Client: An arginine in a loop of my target sits among methionine, aromatic and acidic side chains of my starting nanobody. The target is a Cro/C1-type helix-turn-helix DNA-binding protein from Lacibacter.

Target sequence: MKSKEEIIEIEIAEIDLYIINKARELRVARRMSQLKLSIALNLAEGAVSKIENPKQRAKYNIRHINLLAKALKCNPADLLPPKPLKNDVIRAKLKITRNPKDRKGEPNYVVISKVPVKNHD

Starting nanobody: EVQLQESGGGLVQAGGSLRLSCAASGRTDRIAMMGWFRQAPGKEREFVAEIDWDDGDTYYADSVKGRFTISRDNAKNTVYLQMNSLKPEDTAVYYCAATRIGRSVREYWGQGTQVTVSS

A model of the two together, with the target as the first chain:
């Protein structure tokens, strides 16, 4: 038995996906659990887990950017793209896998396609 | 730029101890994480231990927990790895590595120091 793969499609603002991914990268690099980061942000214990789960609708807000920078010991700008992103809202396909040798149980996800979503007022 | 210089490797009998040192120089005010990886001949490089530069939290690979201790001397910008109860399988080149604030990859690496544990 090896890694399980699942493909999902979500609709999300490209900037929200960017910030979620960047914060996760910095969290993992500092070996910080989702729980530890939730506590550091003074959020519910499952908050970071929900935000990082692409099946959930949770996302970071602007106030969280400052709190993340403090918790991850980085500059707020480190959490933002250096240039404007190409798209507003995207439909993204993500591949979700679990490494059977990684006993932490956190899945890995990779964006495999992004297409812009037409705006409507 | 950050430069990392390891020292303290050598030959030791099984059950013995060694202490590795890694001195950081250059732009050390931007270090986020610093620690040790190792690579035995014919094997992939593997994580050994890391310390958070700011709050001092420590992290260990399961294979070294209870035997190795990572520590930091803030005044000297130096990280130490105290290796006790050494086993032949600990034989490897030990590399010091560091990550910058705001970055996720281990960008800075030392030249490595050989640790050999004879049975």

Consultant: That is target R31, numbering sequentially along each chain rather than by an antibody scheme. All structures and binding effects here are computed, not measured.

Binder M33, F47 and Y59 pack against R31, and E50 forms a salt bridge with it. The binder's CDR2 aspartates pair with target R30, K36 and K73, while CDR3 reaches target E25, A29 and C74. Each design is compared with its parent, the best so far.

Client: Do D55→F, Y59→E and G102→K reduce binding?

Consultant: Yes, they reduce predicted binding, so the parent stays. In the parent, binder D55 pairs with target K73, Y59 rests against target R31, and G102 grazes target L26, C74 and D78. The variant has no reliable placement. A lost charge pair, lost aromatic packing or crowding could each contribute.

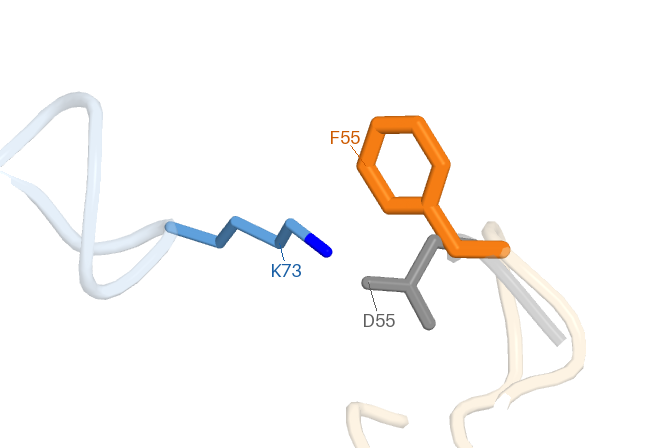
D55→F near target K73, laid onto the parent's pose, with the old side chain gray, the new one orange and target residues blue. Each close-up shows one of several predicted models, with close polar atoms joined by dashes; the text follows the consensus of the predictions, so the two can differ.

Client: How would you characterise the impact of D54→I, S104→T and R106→T on the bound state?

Consultant: It is predicted to be destabilised, and the changes are dropped. Binder D54 originally pairs with target K73, S104 meets target E25, and R106 hydrogen-bonds to the backbone of target A29. Isoleucine cannot form a salt bridge and threonine lacks arginine's reach, but the new complex is too uncertain to assign blame.

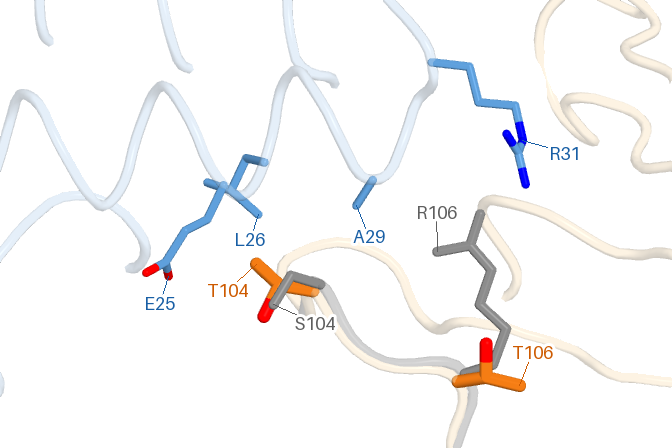
S104→T and R106→T beside target E25, L26, A29 and R31.

Client: How would you describe the impact of D29→S on binding?

Consultant: Negative, by prediction, so D29 stays. This binder CDR1 residue has no steady target contact, yet the serine variant cannot be placed confidently. The contacts do not explain the result.

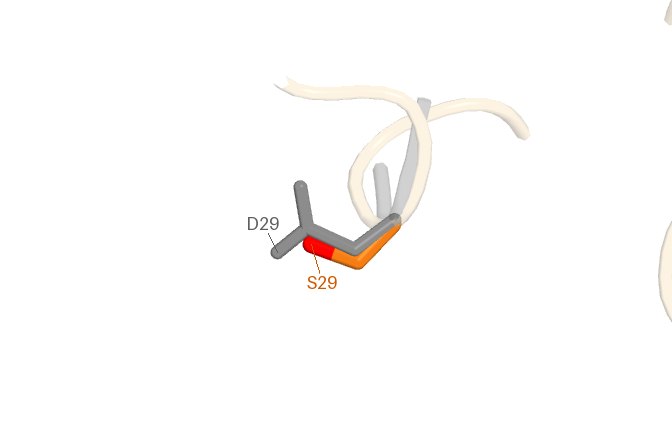
D29→S, with no target residue close enough to draw.

Client: Are M33→L, S104→T and R106→T likely to be harmful?

Consultant: Yes, they are predicted to harm binding and are not kept. Binder M33 lies against target R30 and R31, which branched leucine might fit differently. The threonines again alter the binder's contact points with target E25 and A29. No dependable arrangement emerges, and the effects cannot be separated.

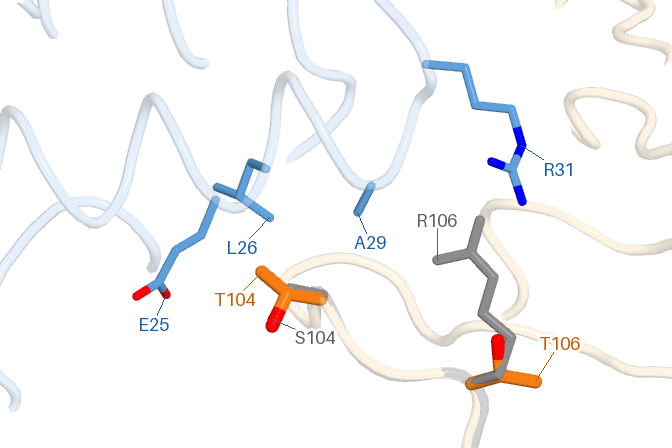
S104→T and R106→T in this design, near target E25, L26, A29 and R31.

Client: Is D52→E tolerated without loss of affinity?

Consultant: Yes, predicted affinity is about unchanged, and the parent stays. Either acid at binder position 52 forms salt bridges with target R30 and K73. Those long, flexible partners probably accommodate the extra methylene.

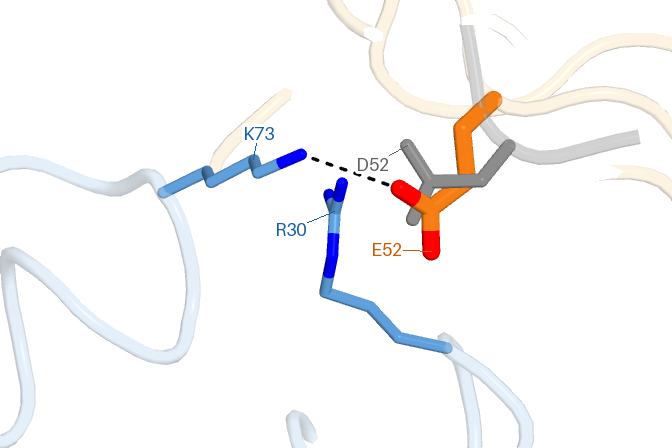
D52→E with target R30 and K73.

Client: Are D55→T, R103→I and S104→K together enhancing, neutral or detrimental?

Consultant: Detrimental to predicted affinity, so they are discarded. Threonine removes the binder charge that pairs with target K73. In the parent, R103 only brushes target L26 and A29, while S104 sits against target E25. Lysine might seem suited to that glutamate, but no trustworthy structure supports the pairing.

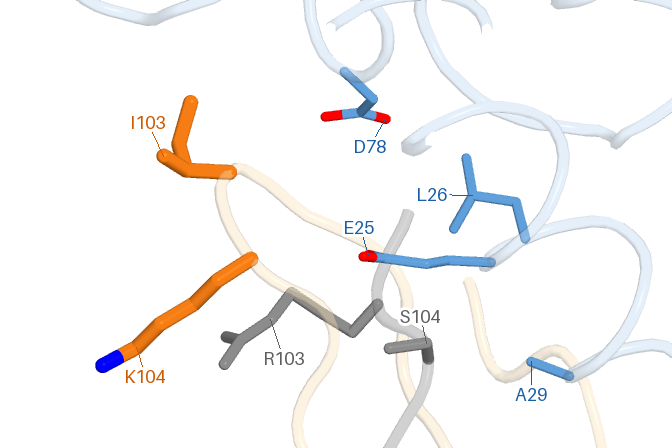
S104→K and R103→I laid onto the parent's pose, near target E25, L26, A29 and D78.

Client: Do T99→V, G102→A and R106→K reduce binding?

Consultant: No, they greatly increase predicted binding, and this becomes the parent. Binder V99 grazes target A29, where threonine had no steady contact. A102 still lightly touches target L26 and D78, but not C74. K106 has no steady contact, giving up arginine's hydrogen bond to target A29 along with its closeness to the positive target R31.

The whole binder also shifts. Its own R30 now pairs with target D78, and its D54 switches salt bridge from target K73 to target R30. Binder D55 loses its bridge to K73, and I101 moves from target C74 to L26. Less repulsion and better nonpolar packing may explain the gain, but no single change can take the credit.

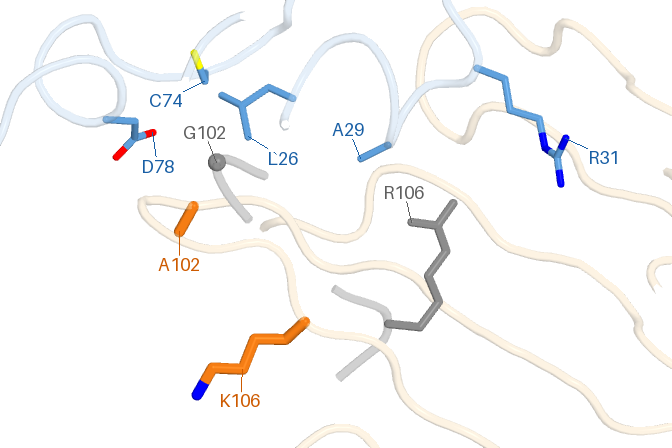
G102→A and R106→K with target L26, A29, R31, C74 and D78.

Client: What do M33→L, A102→G and V105→I do to the bound state?

Consultant: They destabilise it in the prediction, so the parent stands. Binder L33 still packs against target R30 and R31, and G102 keeps the light touch on target L26 and D78. I105 retains valine's contacts with target E25 and A29 and adds L26. These contacts do not explain the decline, and an added contact need not mean a better design.

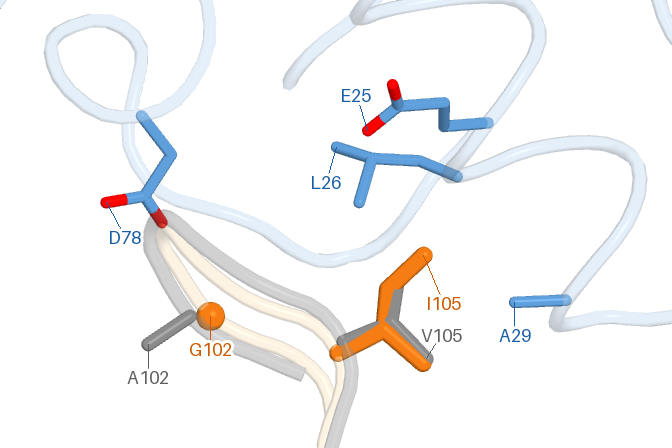
V105→I and A102→G beside target E25, L26, A29 and D78.

Client: How would you describe the impact of R103→V?

Consultant: Negative for predicted binding, so arginine stays. In this parent, binder R103 hydrogen-bonds to the backbones of target A77 and L80 and lies against P82. Valine keeps only the bond from its own backbone to target K22. Arginine's reach and hydrogen-bond donors seem to matter, and a regained bridge between binder D55 and target K73 does not compensate.

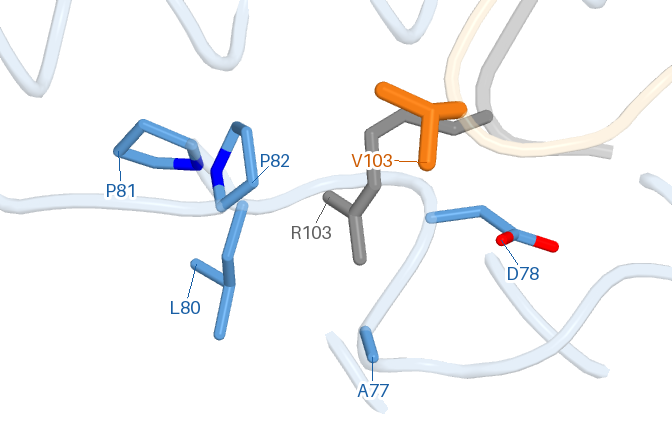
R103→V with target A77, D78, L80, P81 and P82.

Client: Are A32→F, D54→T and I101→H likely to be harmful?

Consultant: Yes, predicted binding is far worse, and none is kept. In the parent, A32 grazes target R30, D54 pairs with that arginine and touches target K73, and I101 packs against target L26. The variant finds no convincing position. Added bulk, lost charge and a polar ring facing leucine are all plausible causes.

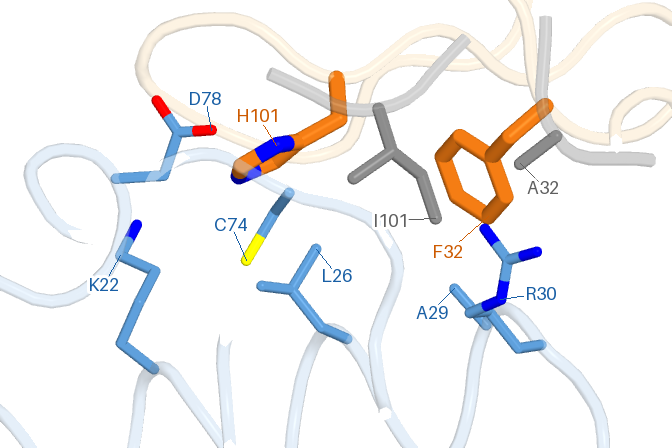
I101→H and A32→F near target K22, L26, A29, R30, C74 and D78.

Client: Is A32→G tolerated without loss of affinity?

Consultant: Yes, and predicted affinity even improves, making this the parent. Glycine, like alanine, only brushes target R30, but binder I101 gains packing against that arginine and R103 against target D78. Removing the methyl group may let the loops settle closer.

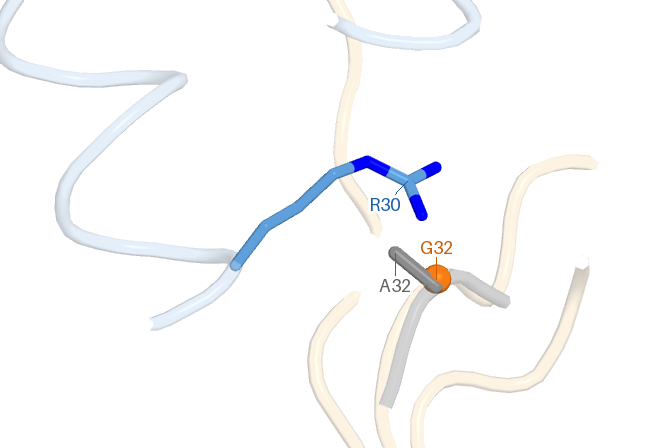
A32→G beside target R30.

Client: How would you classify D54→Y: enhancing, neutral or detrimental?

Consultant: Neutral for computed affinity, so D54 stays. Tyrosine loses the salt bridge to target R30 but packs against it and target K73. A ring lying along these long side chains may make up for the charge pair.

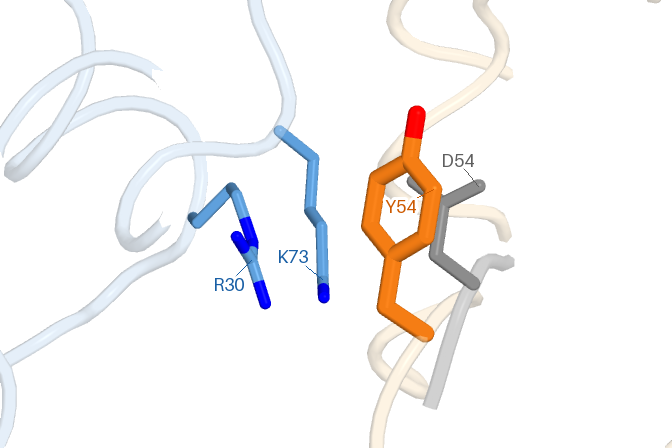
D54→Y with target R30 and K73.

Client: Does G32→W reduce binding?

Consultant: Yes, predicted binding falls sharply, and glycine stays. Its light contact with target R30 gives way to a complex with no reliable geometry. Since glycine beats alanine and the design containing F32 also fares badly, this binder position probably has little room.

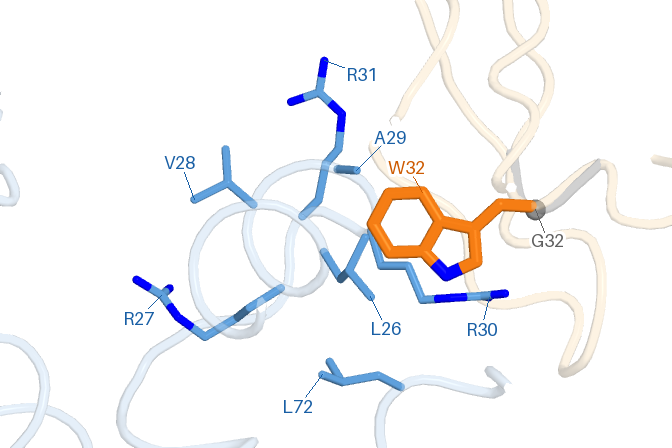
G32→W laid onto the parent's pose, among target L26, R27, V28, A29, R30, R31 and L72.

Client: How would you characterise the bound state with M33→W, I101→V and R103→D?

Consultant: Strongly destabilised in the prediction, so the parent remains. With no credible placement, I can only reason from the old contacts. Tryptophan may crowd target R30 and R31, and valine offers less surface to target L26, A29 and R30. Aspartate cannot donate arginine's hydrogen bonds to the target backbone and may repel target D78.

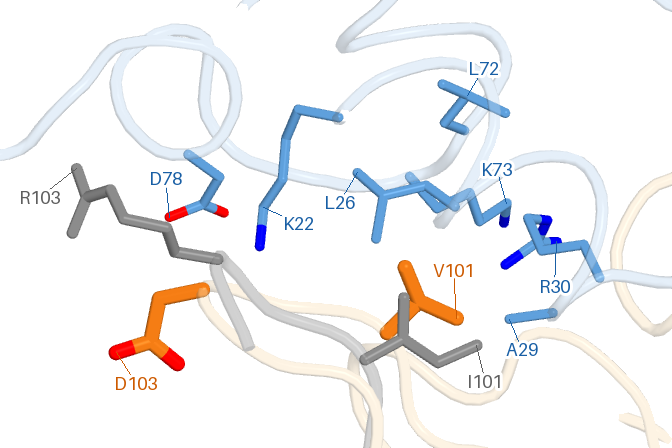
R103→D and I101→V near target K22, L26, A29, R30, L72, K73 and D78.

Client: What is the impact of E107→Q on binding?

Consultant: Negligible, the prediction suggests, and it is not carried forward. Neither side chain at this CDR3 position has a steady target contact, so its charge probably matters little.

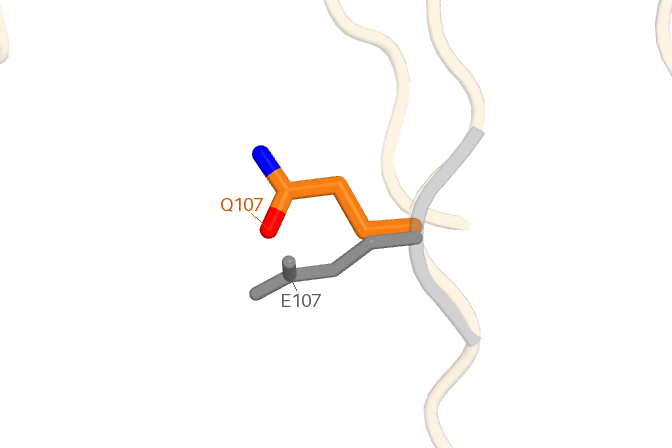
E107→Q, with no target residue near enough to show.

Client: Is D55→L likely to be harmful?

Consultant: No, it is predicted to be neutral, and the parent stays. Binder D55 is again paired with target K73 in this parent. Leucine merely skims target M32, A71 and K73, while binder D54 gains packing against target R30. That salt bridge appears dispensable, perhaps because neighbouring contacts compensate.

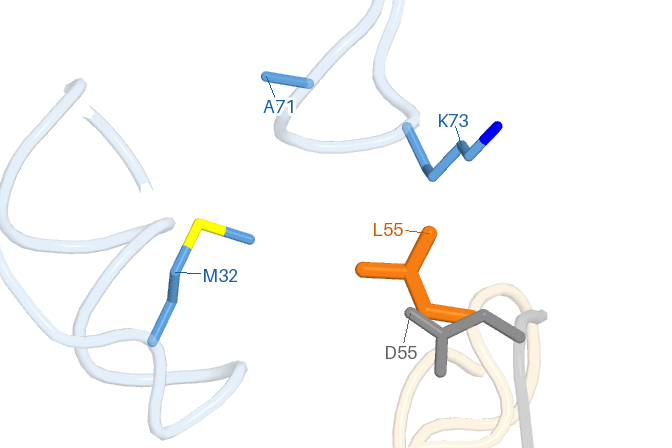
D55→L beside target M32, A71 and K73.

Client: Are A102→K, R103→H and V105→W tolerated without loss of affinity?

Consultant: No, much predicted affinity is lost, and they are dropped. The binder cannot be positioned with confidence. Lysine adds length where alanine grazes target L26 and D78, histidine may fall short of target A77 and L80, and tryptophan adds bulk against target E25 and A29. Any of these could disrupt CDR3's fit.

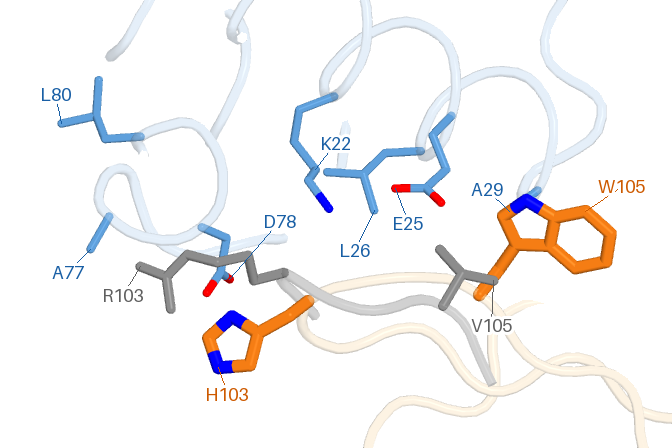
R103→H and V105→W near target K22, E25, L26, A29, A77, D78 and L80.

Client: Would you class Y59→W as enhancing, neutral or detrimental?

Consultant: Neutral in predicted affinity, so tyrosine stays. Both rings pack against target R31, suggesting that either aromatic face suits arginine's flat, charged end.

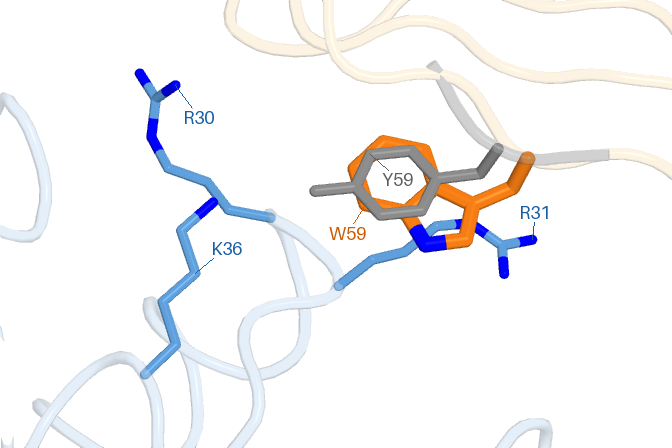
Y59→W with target R30, R31 and K36.

Client: Does V105→D reduce binding?

Consultant: Yes, it greatly reduces predicted binding, and valine stays. Binder V105 sits against E25 and A29 on a target helix, whereas the aspartate variant has no dependable bound arrangement. Burying a negative charge beside a glutamate, while losing nonpolar packing, is the likely cost.

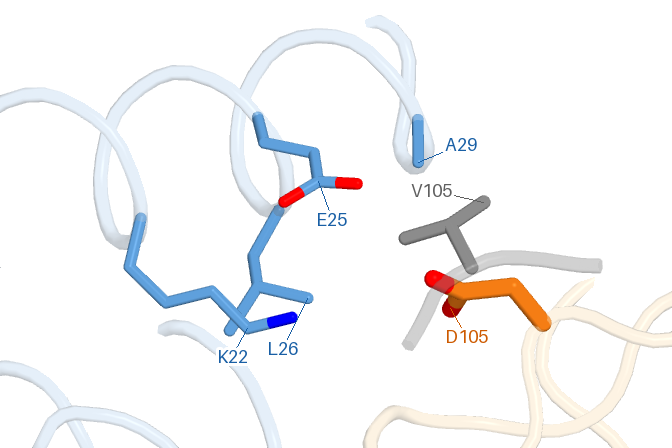
V105→D near target K22, E25, L26 and A29.

Client: Which design is best overall?

Consultant: The one carrying A32→G, T99→V, G102→A and R106→K. Its predicted binding is far better than the start's, with moderate confidence in the modelled interface.

Final sequence: EVQLQESGGGLVQAGGSLRLSCAASGRTDRIGMMGWFRQAPGKEREFVAEIDWDDGDTYYADSVKGRFTISRDNAKNTVYLQMNSLKPEDTAVYYCAAVRIARSVKEYWGQGTQVTVSS

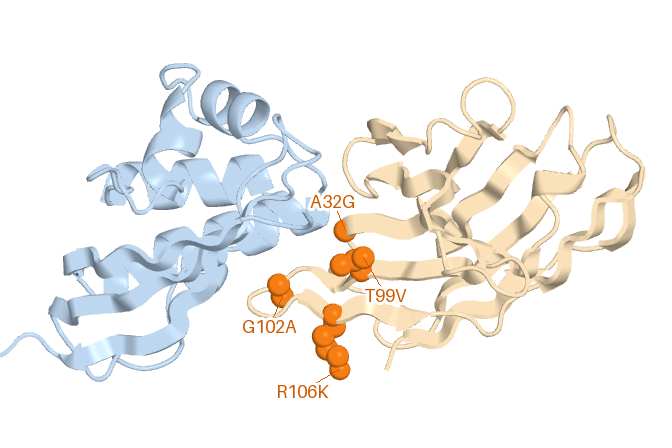
The final complex, with the target pale blue, the binder pale orange and side chains that differ from the start as orange spheres.

Client: What does this target want from a binder?

Consultant: The predictions favor acids and packing surfaces around its basic patch. Binder M33, F47, E50 and Y59 surround target R31, D52 and D54 pair with target R30, and D57 pairs with target K36. There is some latitude, since binder E52, Y54, L55 and W59 are each tolerated singly.

Along the target helix bearing E25, L26 and A29, they favor moderate nonpolar side chains, as in binder I101 and V105. They also favor a long hydrogen-bond donor, binder R103, reaching the backbone of target A77 and L80, while binder R30 pairs with target D78. Binder position 32 does best as glycine. V99, A102 and K106 are supported only as a set.

On the binder, the predictions argue against bulk at 32, an acid at 105, a short side chain at 103 and, for unclear reasons, serine in place of D29.